Sequence variants of a nanobody against an Imm10 family immunity protein

The target was an Imm10 family immunity protein from an unclassified Streptomyces.

Target sequence: MSESRQWEVRTVTSSPNVPDDCFVVGISEDTEGSERYFIFQSRLSAPSAQARRLEMDSYCTVTESGDVNYGGLENVVITPASITLYFNEEAVEELSLSGRRVTLGLAPEVDVPLLVSGLRKVLFYGNAEKHPRFHDPFEEG

Starting nanobody, numbered sequentially along the chain: QLQLVESGGGLVQAGGSMRLSCAASRNIGGFVVGWHRQAPGKQRELVAKIYLIDTYYADSVKGRFTISRDNTKNTVYLQMNSLKVEDTAVYYCAARLNFFEGDYWGQGTQVTVSS

A model of the two together, with the target as the first chain:
Amino acid sequence: MSESRQWEVRTVTSSPNVPDDCFVVGISEDTEGSERYFIFQSRLSAPSAQARRLEMDSYCTVTESGDVNYGGLENVVITPASITLYFNEEAVEELSLSGRRVTLGLAPEVDVPLLVSGLRKVLFYGNAEKHPRFHDPFEEG
Amino acid sequence: QLQLVESGGGLVQAGGSMRLSCAASRNIGGFVVGWHRQAPGKQRELVAKIYLIDTYYADSVKGRFTISRDNTKNTVYLQMNSLKVEDTAVYYCAARLNFFEGDYWGQGTQVTVSS
Repeated sequence: MSESRQWEVRTVTSSPNVPDDCFVVGISEDTEGSERYFIFQSRLSAPSAQARRLEMDSYCTVTESGDVNYGGLENVVITPASITLYFNEEAVEELSLSGRRVTLGLAPEVDVPLLVSGLRKVLFYGNAEKHPRFHDPFEEG
Repeated sequence: QLQLVESGGGLVQAGGSMRLSCAASRNIGGFVVGWHRQAPGKQRELVAKIYLIDTYYADSVKGRFTISRDNTKNTVYLQMNSLKVEDTAVYYCAARLNFFEGDYWGQGTQVTVSS
């Protein structure tokens, strides 16, 4: 019932931006940002004392509506053909999601190793209490 | 599909203060938001930038200008104090996500500082 894919990821980027002191992993339906996307961002540097006080000491998630949420993923499951994001209730409200589970297809041209390595870096930034459980097709069996 | 609208510009005497507002059509809390200015015959220059909790200021305005953000109103402000004639310019708000190429720009608001 809630297992259907919502849309297909066709663009993945994973890169630092040194001038802005950030690391960004983006997954999107198109290359221009005119459709749907999830962008995960962290700093390159460790969280400041101020960031910790404001509870902005984790990655944040940005969607095409402009909504922002900090540290709201509970689980991420990646297969060669799909990515499933499990959000907590706060994130569902803040990101205006239809439910806690978002399943997206991965187009054949998507660099899945790049996506996995990028997400493991960005999502595990800073506050360990906000780090999701993470499952990918490259885990040791 | 982000629209930015600047307001708050106008005429002010040297030594005065003015606050510019950049109203966004949606939440921009994850964006890099900057104020730029372009004086007649000069290149556009970055004046101030805010990203998450970090701020940046050009040397020419440091100590006089303050950038701030109210995410509940989708608005970024530039408080300009101790204004000088050389601050006269069109001021533009720009926003970008560090994932997509290209910036979203407002139409600009004129600030004129008279002596």

All structures and binding outcomes described here were computed predictions, and none was measured experimentally.

1. The first variant changed R to W at position 26 of the binder, in CDR1, where arginine hydrogen-bonded to the backbone of target E64. Computed binding went down relative to the starting design, which remained the reference. W26 made no steady contact, and binder Y51 lost its packing against target R43. The rigid ring probably could not reach the backbone as the flexible arginine had.

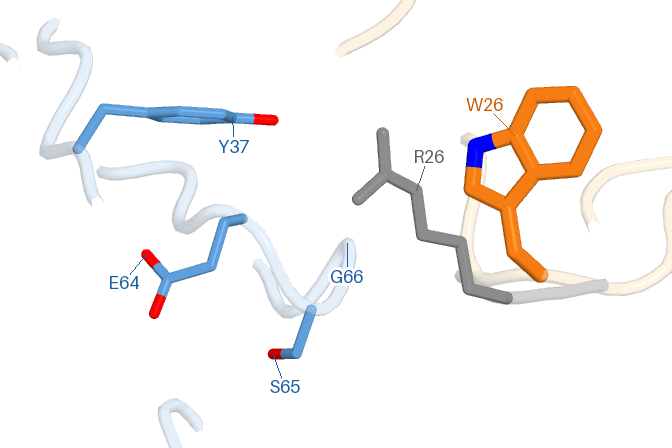
R to W at position 26 near target E64 and G66, with the old side chain gray, the new one orange and target residues blue. The close-ups each come from a single predicted structure, whose polar contacts are dashed; the text counts only contacts that most of the models share.

2. Two changes came together, L to E at position 52 in CDR2 and L to K at position 97 in CDR3. L52 had grazed target R43, M56, C60 and Y70, while L97 rested against target Y37 and I39. This variant was predicted to bind far worse and had no reliable bound structure. Placing charges against largely nonpolar surfaces was a plausible cost, although neither change was isolated.

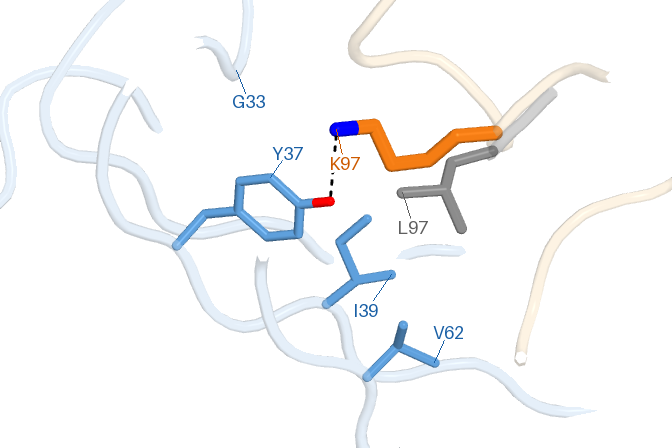
L to K at position 97 beside target Y37, I39 and V62.

3. Within CDR2, Y to F at position 51 was paired with L to I at position 52. Y51 had contacted target D20, C22 and R43 and hydrogen-bonded to Q41, whereas L52 made only glancing contacts. Computed binding was essentially unchanged, and the reference stood. F51 lay against target D20, C22 and Q41, and I52 brushed M56 and Y70, suggesting that the tyrosine's hydrogen bond was dispensable.

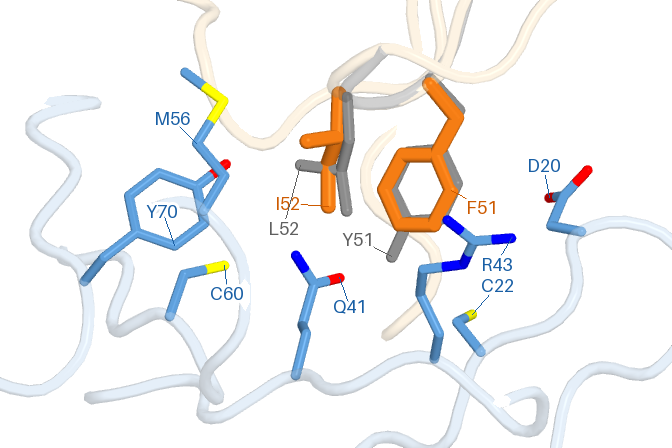
Y to F at position 51 and L to I at position 52, with target D20, C22, Q41 and Y70.

4. The next variant combined R to I at position 26 with F to T at position 100. R26 had bonded to the target E64 backbone, and F100, in CDR3, had nestled among target S28, T31, E32, G33, Y37 and I39. The pair was predicted to weaken binding greatly, leaving the nanobody's placement uncertain. Loss of the hydrogen bond, the broad aromatic contact or both could have been responsible.

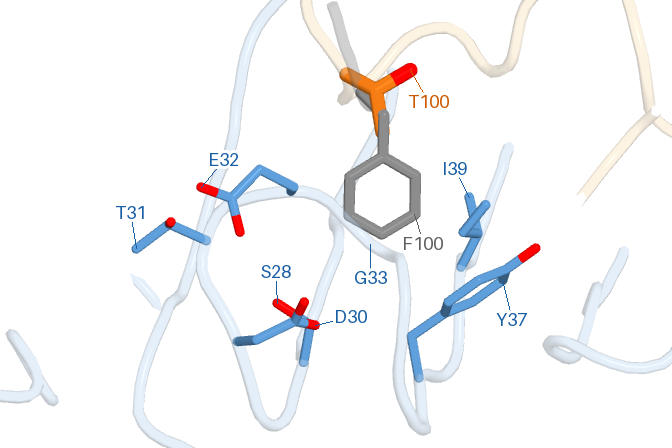
F to T at position 100 among target S28, E32, Y37 and I39.

5. G to A at position 30, in CDR1, accompanied L to D at position 52. G30 had lightly touched target Q41, V62 and V68, and L52 had skimmed the patch around target M56 and Y70. Computed binding fell steeply, and no dependable complex emerged. The added methyl group may have lacked room, or aspartate may have been poorly suited to partial burial.

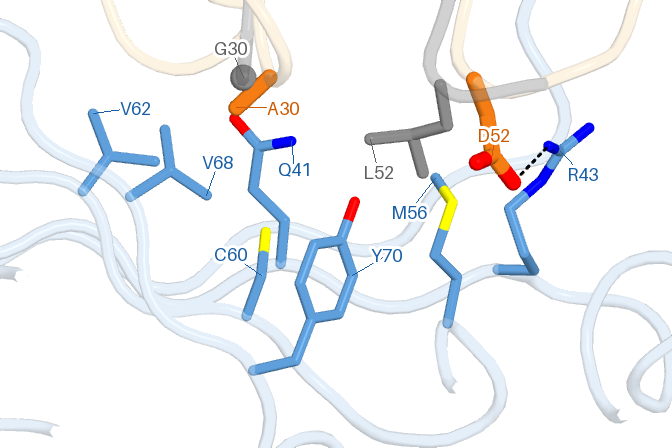
G to A at position 30 and L to D at position 52, with target M56, V62, V68 and Y70.

6. This variant carried G to Y at position 30 and F to Y at position 99. G30 had lain close to target V62 and V68, and F99, in CDR3, had covered target T13, G26, S28 and I39. It was predicted to bind much worse, with no well-defined arrangement on the target. Both changes added bulk, so crowding was possible, particularly where a whole ring replaced glycine.

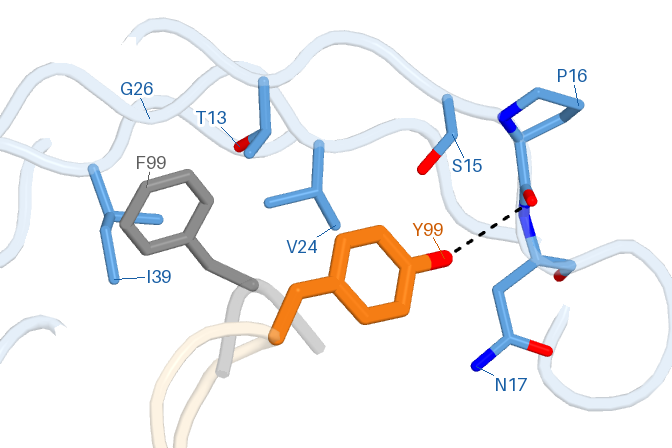
F to Y at position 99 near target T13, G26 and I39.

7. G to Y at position 30 was then made alone, at the glycine bordering target Q41, V62 and V68. Computed binding dropped sharply, and the nanobody could not be placed reliably. This change was therefore sufficient to account for the preceding result, leaving the effect of Y99 unknown. Position 30 probably offered little space, or required a backbone shape that favored glycine.

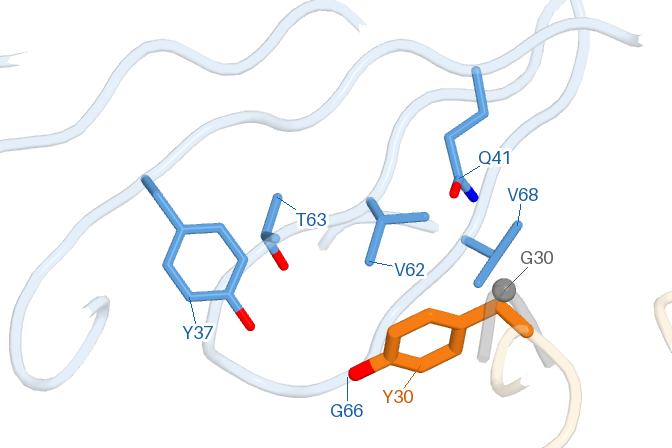
G to Y at position 30 beside target Q41, V62 and V68.

8. G to D at position 29, in CDR1, was combined with F to V at position 100. G29 had only just reached target V68, whereas F100 had spanned target S28, Y37, I39 and the T31 to G33 loop. A large loss of binding was predicted, without a trustworthy bound structure. The resemblance to variant 4 pointed to the missing ring, although both variants carried a second change.

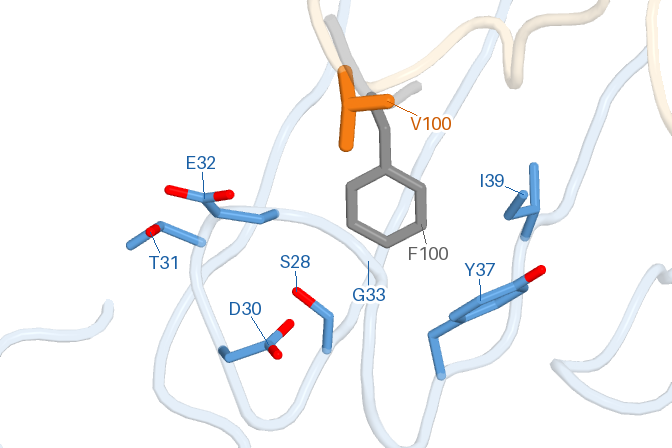
F to V at position 100 among target S28, G33, Y37 and I39.

9. A single change, G to E at position 29, replaced the glycine that grazed target V68. Computed binding went up, and this variant became the reference. E29 packed against V68, and binder N27 gained a hydrogen bond to the backbone of target G66. The methylene groups of glutamate probably supplied a nonpolar contact while its charged tip stayed in water.

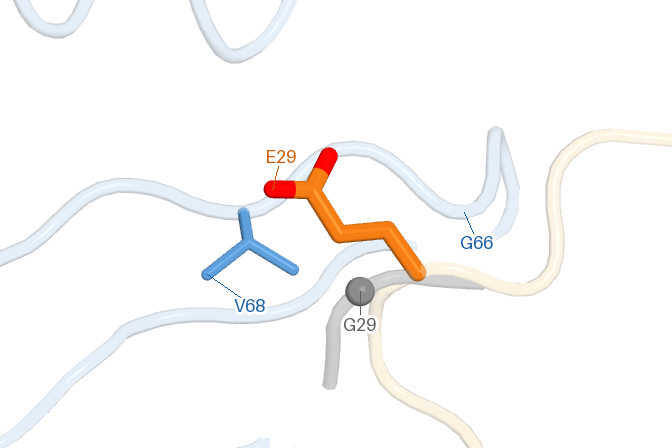
G to E at position 29 next to target G66 and V68.

10. With E29 in place, Y to L at position 51 replaced a ring that lay against target D20, C22, Q41 and R43 and hydrogen-bonded to Q41. The change was predicted to strengthen binding and was carried forward. L51 contacted only target C22, but neighboring binder L52 now rested on target V68 and Y70. Since phenylalanine had made little difference in variant 3, the smaller side chain may have let CDR2 settle closer.

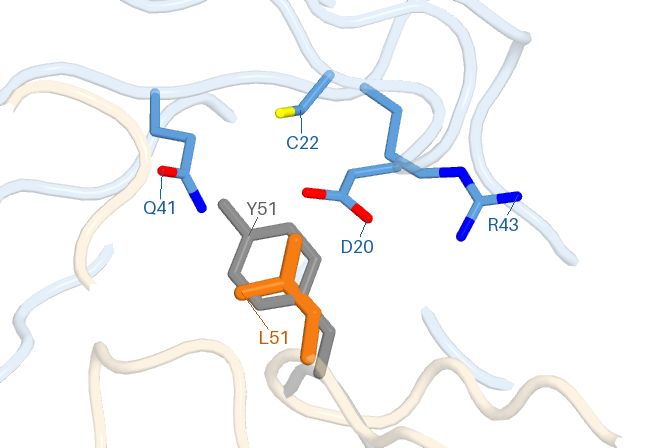
Y to L at position 51 with target D20, C22, Q41 and R43.

11. The next change was F to W at position 100, where phenylalanine met target S28, T31, E32, G33 and Y37. The variant was predicted to bind worse than the reference and was set aside. W100 touched the same residues, so the contacts did not explain the decline.

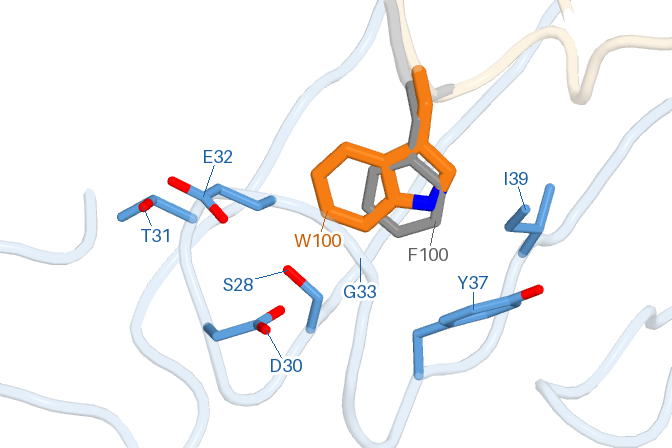
F to W at position 100 among target S28, T31, E32, G33 and Y37.

12. In CDR3, F to A at position 99 was joined by E to P at position 101. F99 had lain across target T13, G26, S28 and I39, while E101 had no persistent partner. Computed binding rose, and both changes entered the reference. A99 retained only target I39, and P101 brushed target T31. Binder N98 gained packing against target N17, binder F100 exchanged target T31 for I39, and binder L52 lost its packing with target V68. Alanine may have made room for its neighbors, or proline may have stiffened the loop, but their contributions could not be separated.

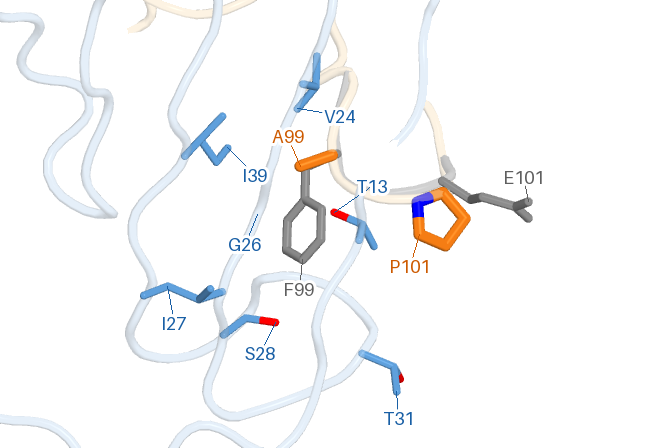
F to A at position 99 and E to P at position 101, with target T13, T31 and I39.

13. K to N at position 49, in CDR2, was made together with A to T at position 99. K49 had formed a salt bridge with target D20 and a hydrogen bond to the P19 backbone, and A99 had touched target I39. The changes were predicted to weaken binding and were not retained. N49 scarcely reached D20, while T99 met target T13 and I39. Binder L52 regained target V68, binder F100 traded I39 for T31, and binder N98 lost target C22. The lost salt bridge was a likely cause, though threonine could also have contributed.

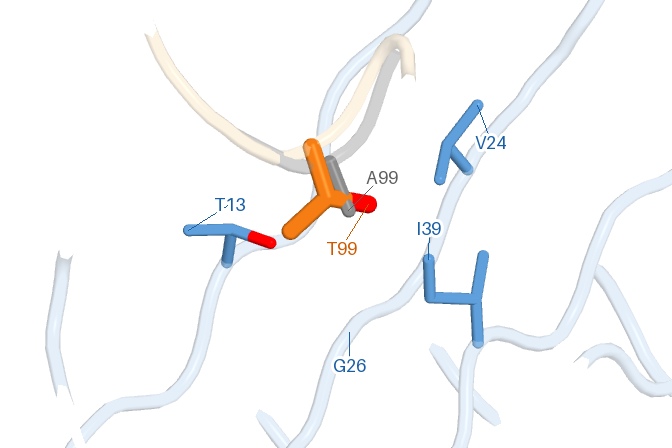
A to T at position 99 near target T13 and I39.

14. L to F at position 97 replaced a leucine that now rested on target I39 alone. Computed binding went down by a large margin, so leucine stayed. F97 contacted target Y37, I39 and V62, but binder N27 lost a hydrogen bond that it made to target D67 in the reference. Although the ring touched more of the target, it may have displaced CDR1.

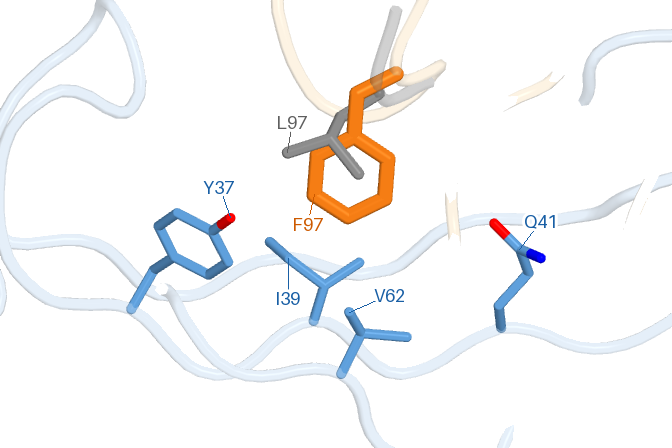
L to F at position 97 beside target Y37, I39 and V62.

15. R to K at position 26 exchanged the arginine bonded to the backbone of target E64. Predicted binding stayed about level, and the reference was kept. K26 made the same hydrogen bond, suggesting that either long, positively charged donor could serve beside this acidic residue.

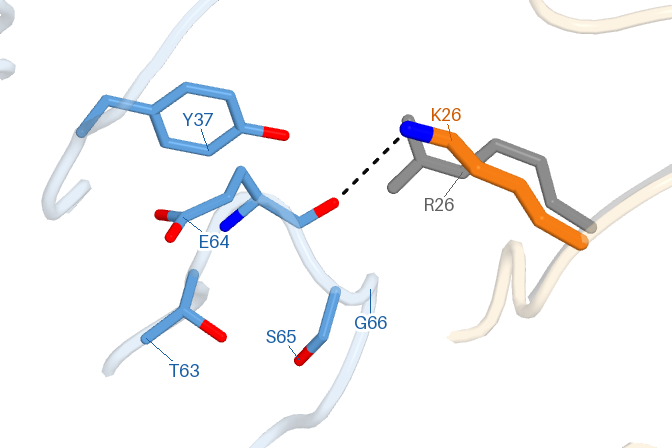
R to K at position 26 near target E64, S65 and G66.

16. E to I at position 29 replaced the glutamate lying against target V68. The variant was predicted to bind worse. I29 still contacted V68, the backbone of binder A99 gained a hydrogen bond to target T13, and binder F100 reached target G26, but binder N27 lost its bond to target D67. Contact with V68 thus seemed only part of glutamate's role, and the branched isoleucine may have shifted CDR1.

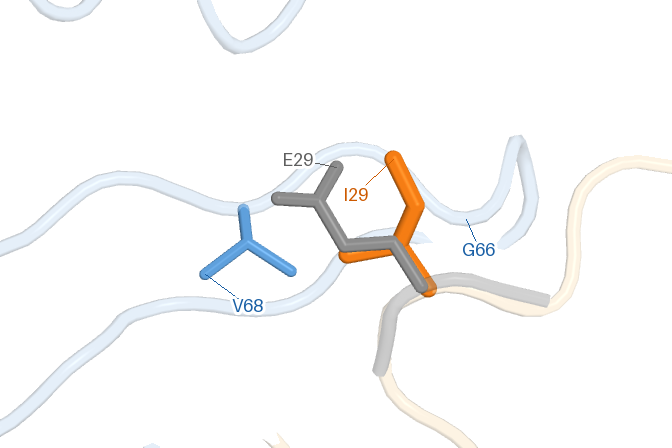
E to I at position 29 next to target G66 and V68.

The best design overall was variant 12, which carried G to E at position 29, Y to L at position 51, F to A at position 99 and E to P at position 101. It was predicted to bind far better than the starting nanobody, and its interface was modelled with confidence.

Final sequence: QLQLVESGGGLVQAGGSMRLSCAASRNIEGFVVGWHRQAPGKQRELVAKILLIDTYYADSVKGRFTISRDNTKNTVYLQMNSLKVEDTAVYYCAARLNAFPGDYWGQGTQVTVSS

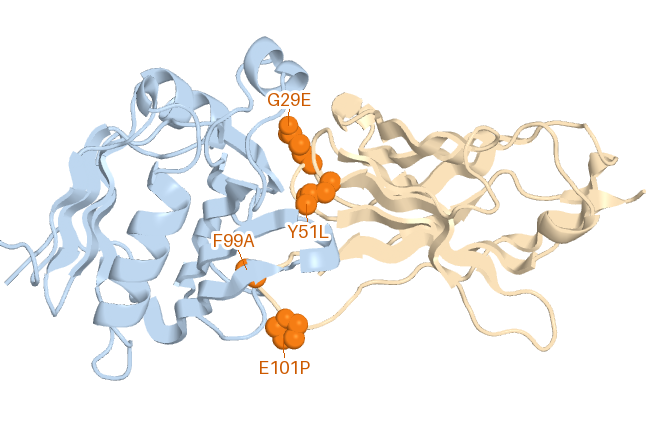
The final complex, with the target pale blue, the binder pale orange and the side chains that differ from the start as orange spheres.

Taken together, the predictions favored a binder with closely fitted nonpolar side chains supported by polar anchors. In CDR3, L97, A99 and F100 converged on target I39, and F100 also met S28, E32, G33 and Y37. Target D20 was held by the positive K49 and R96 of the binder and by N98, which also hydrogen-bonded to target N17. In CDR2, D54 paired with target R43, I53 lay against target A51, L54 and M56, and leucine was preferred to tyrosine at position 51. CDR1 fared best with arginine or lysine at position 26, asparagine at 27 bonding to target G66 and D67, glutamate at 29 and glycine at 30. The roles of binder N27, I53, D54, R96 and N98 rested on modelled contacts alone, since none was varied.

The predictions argued against added aromatic bulk at binder positions 26, 30, 97 and 100, and against isoleucine in place of E29. Less certainly, because the changes came in pairs, they also disfavored charges at positions 52 and 97, small side chains at 100 and loss of the lysine at 49.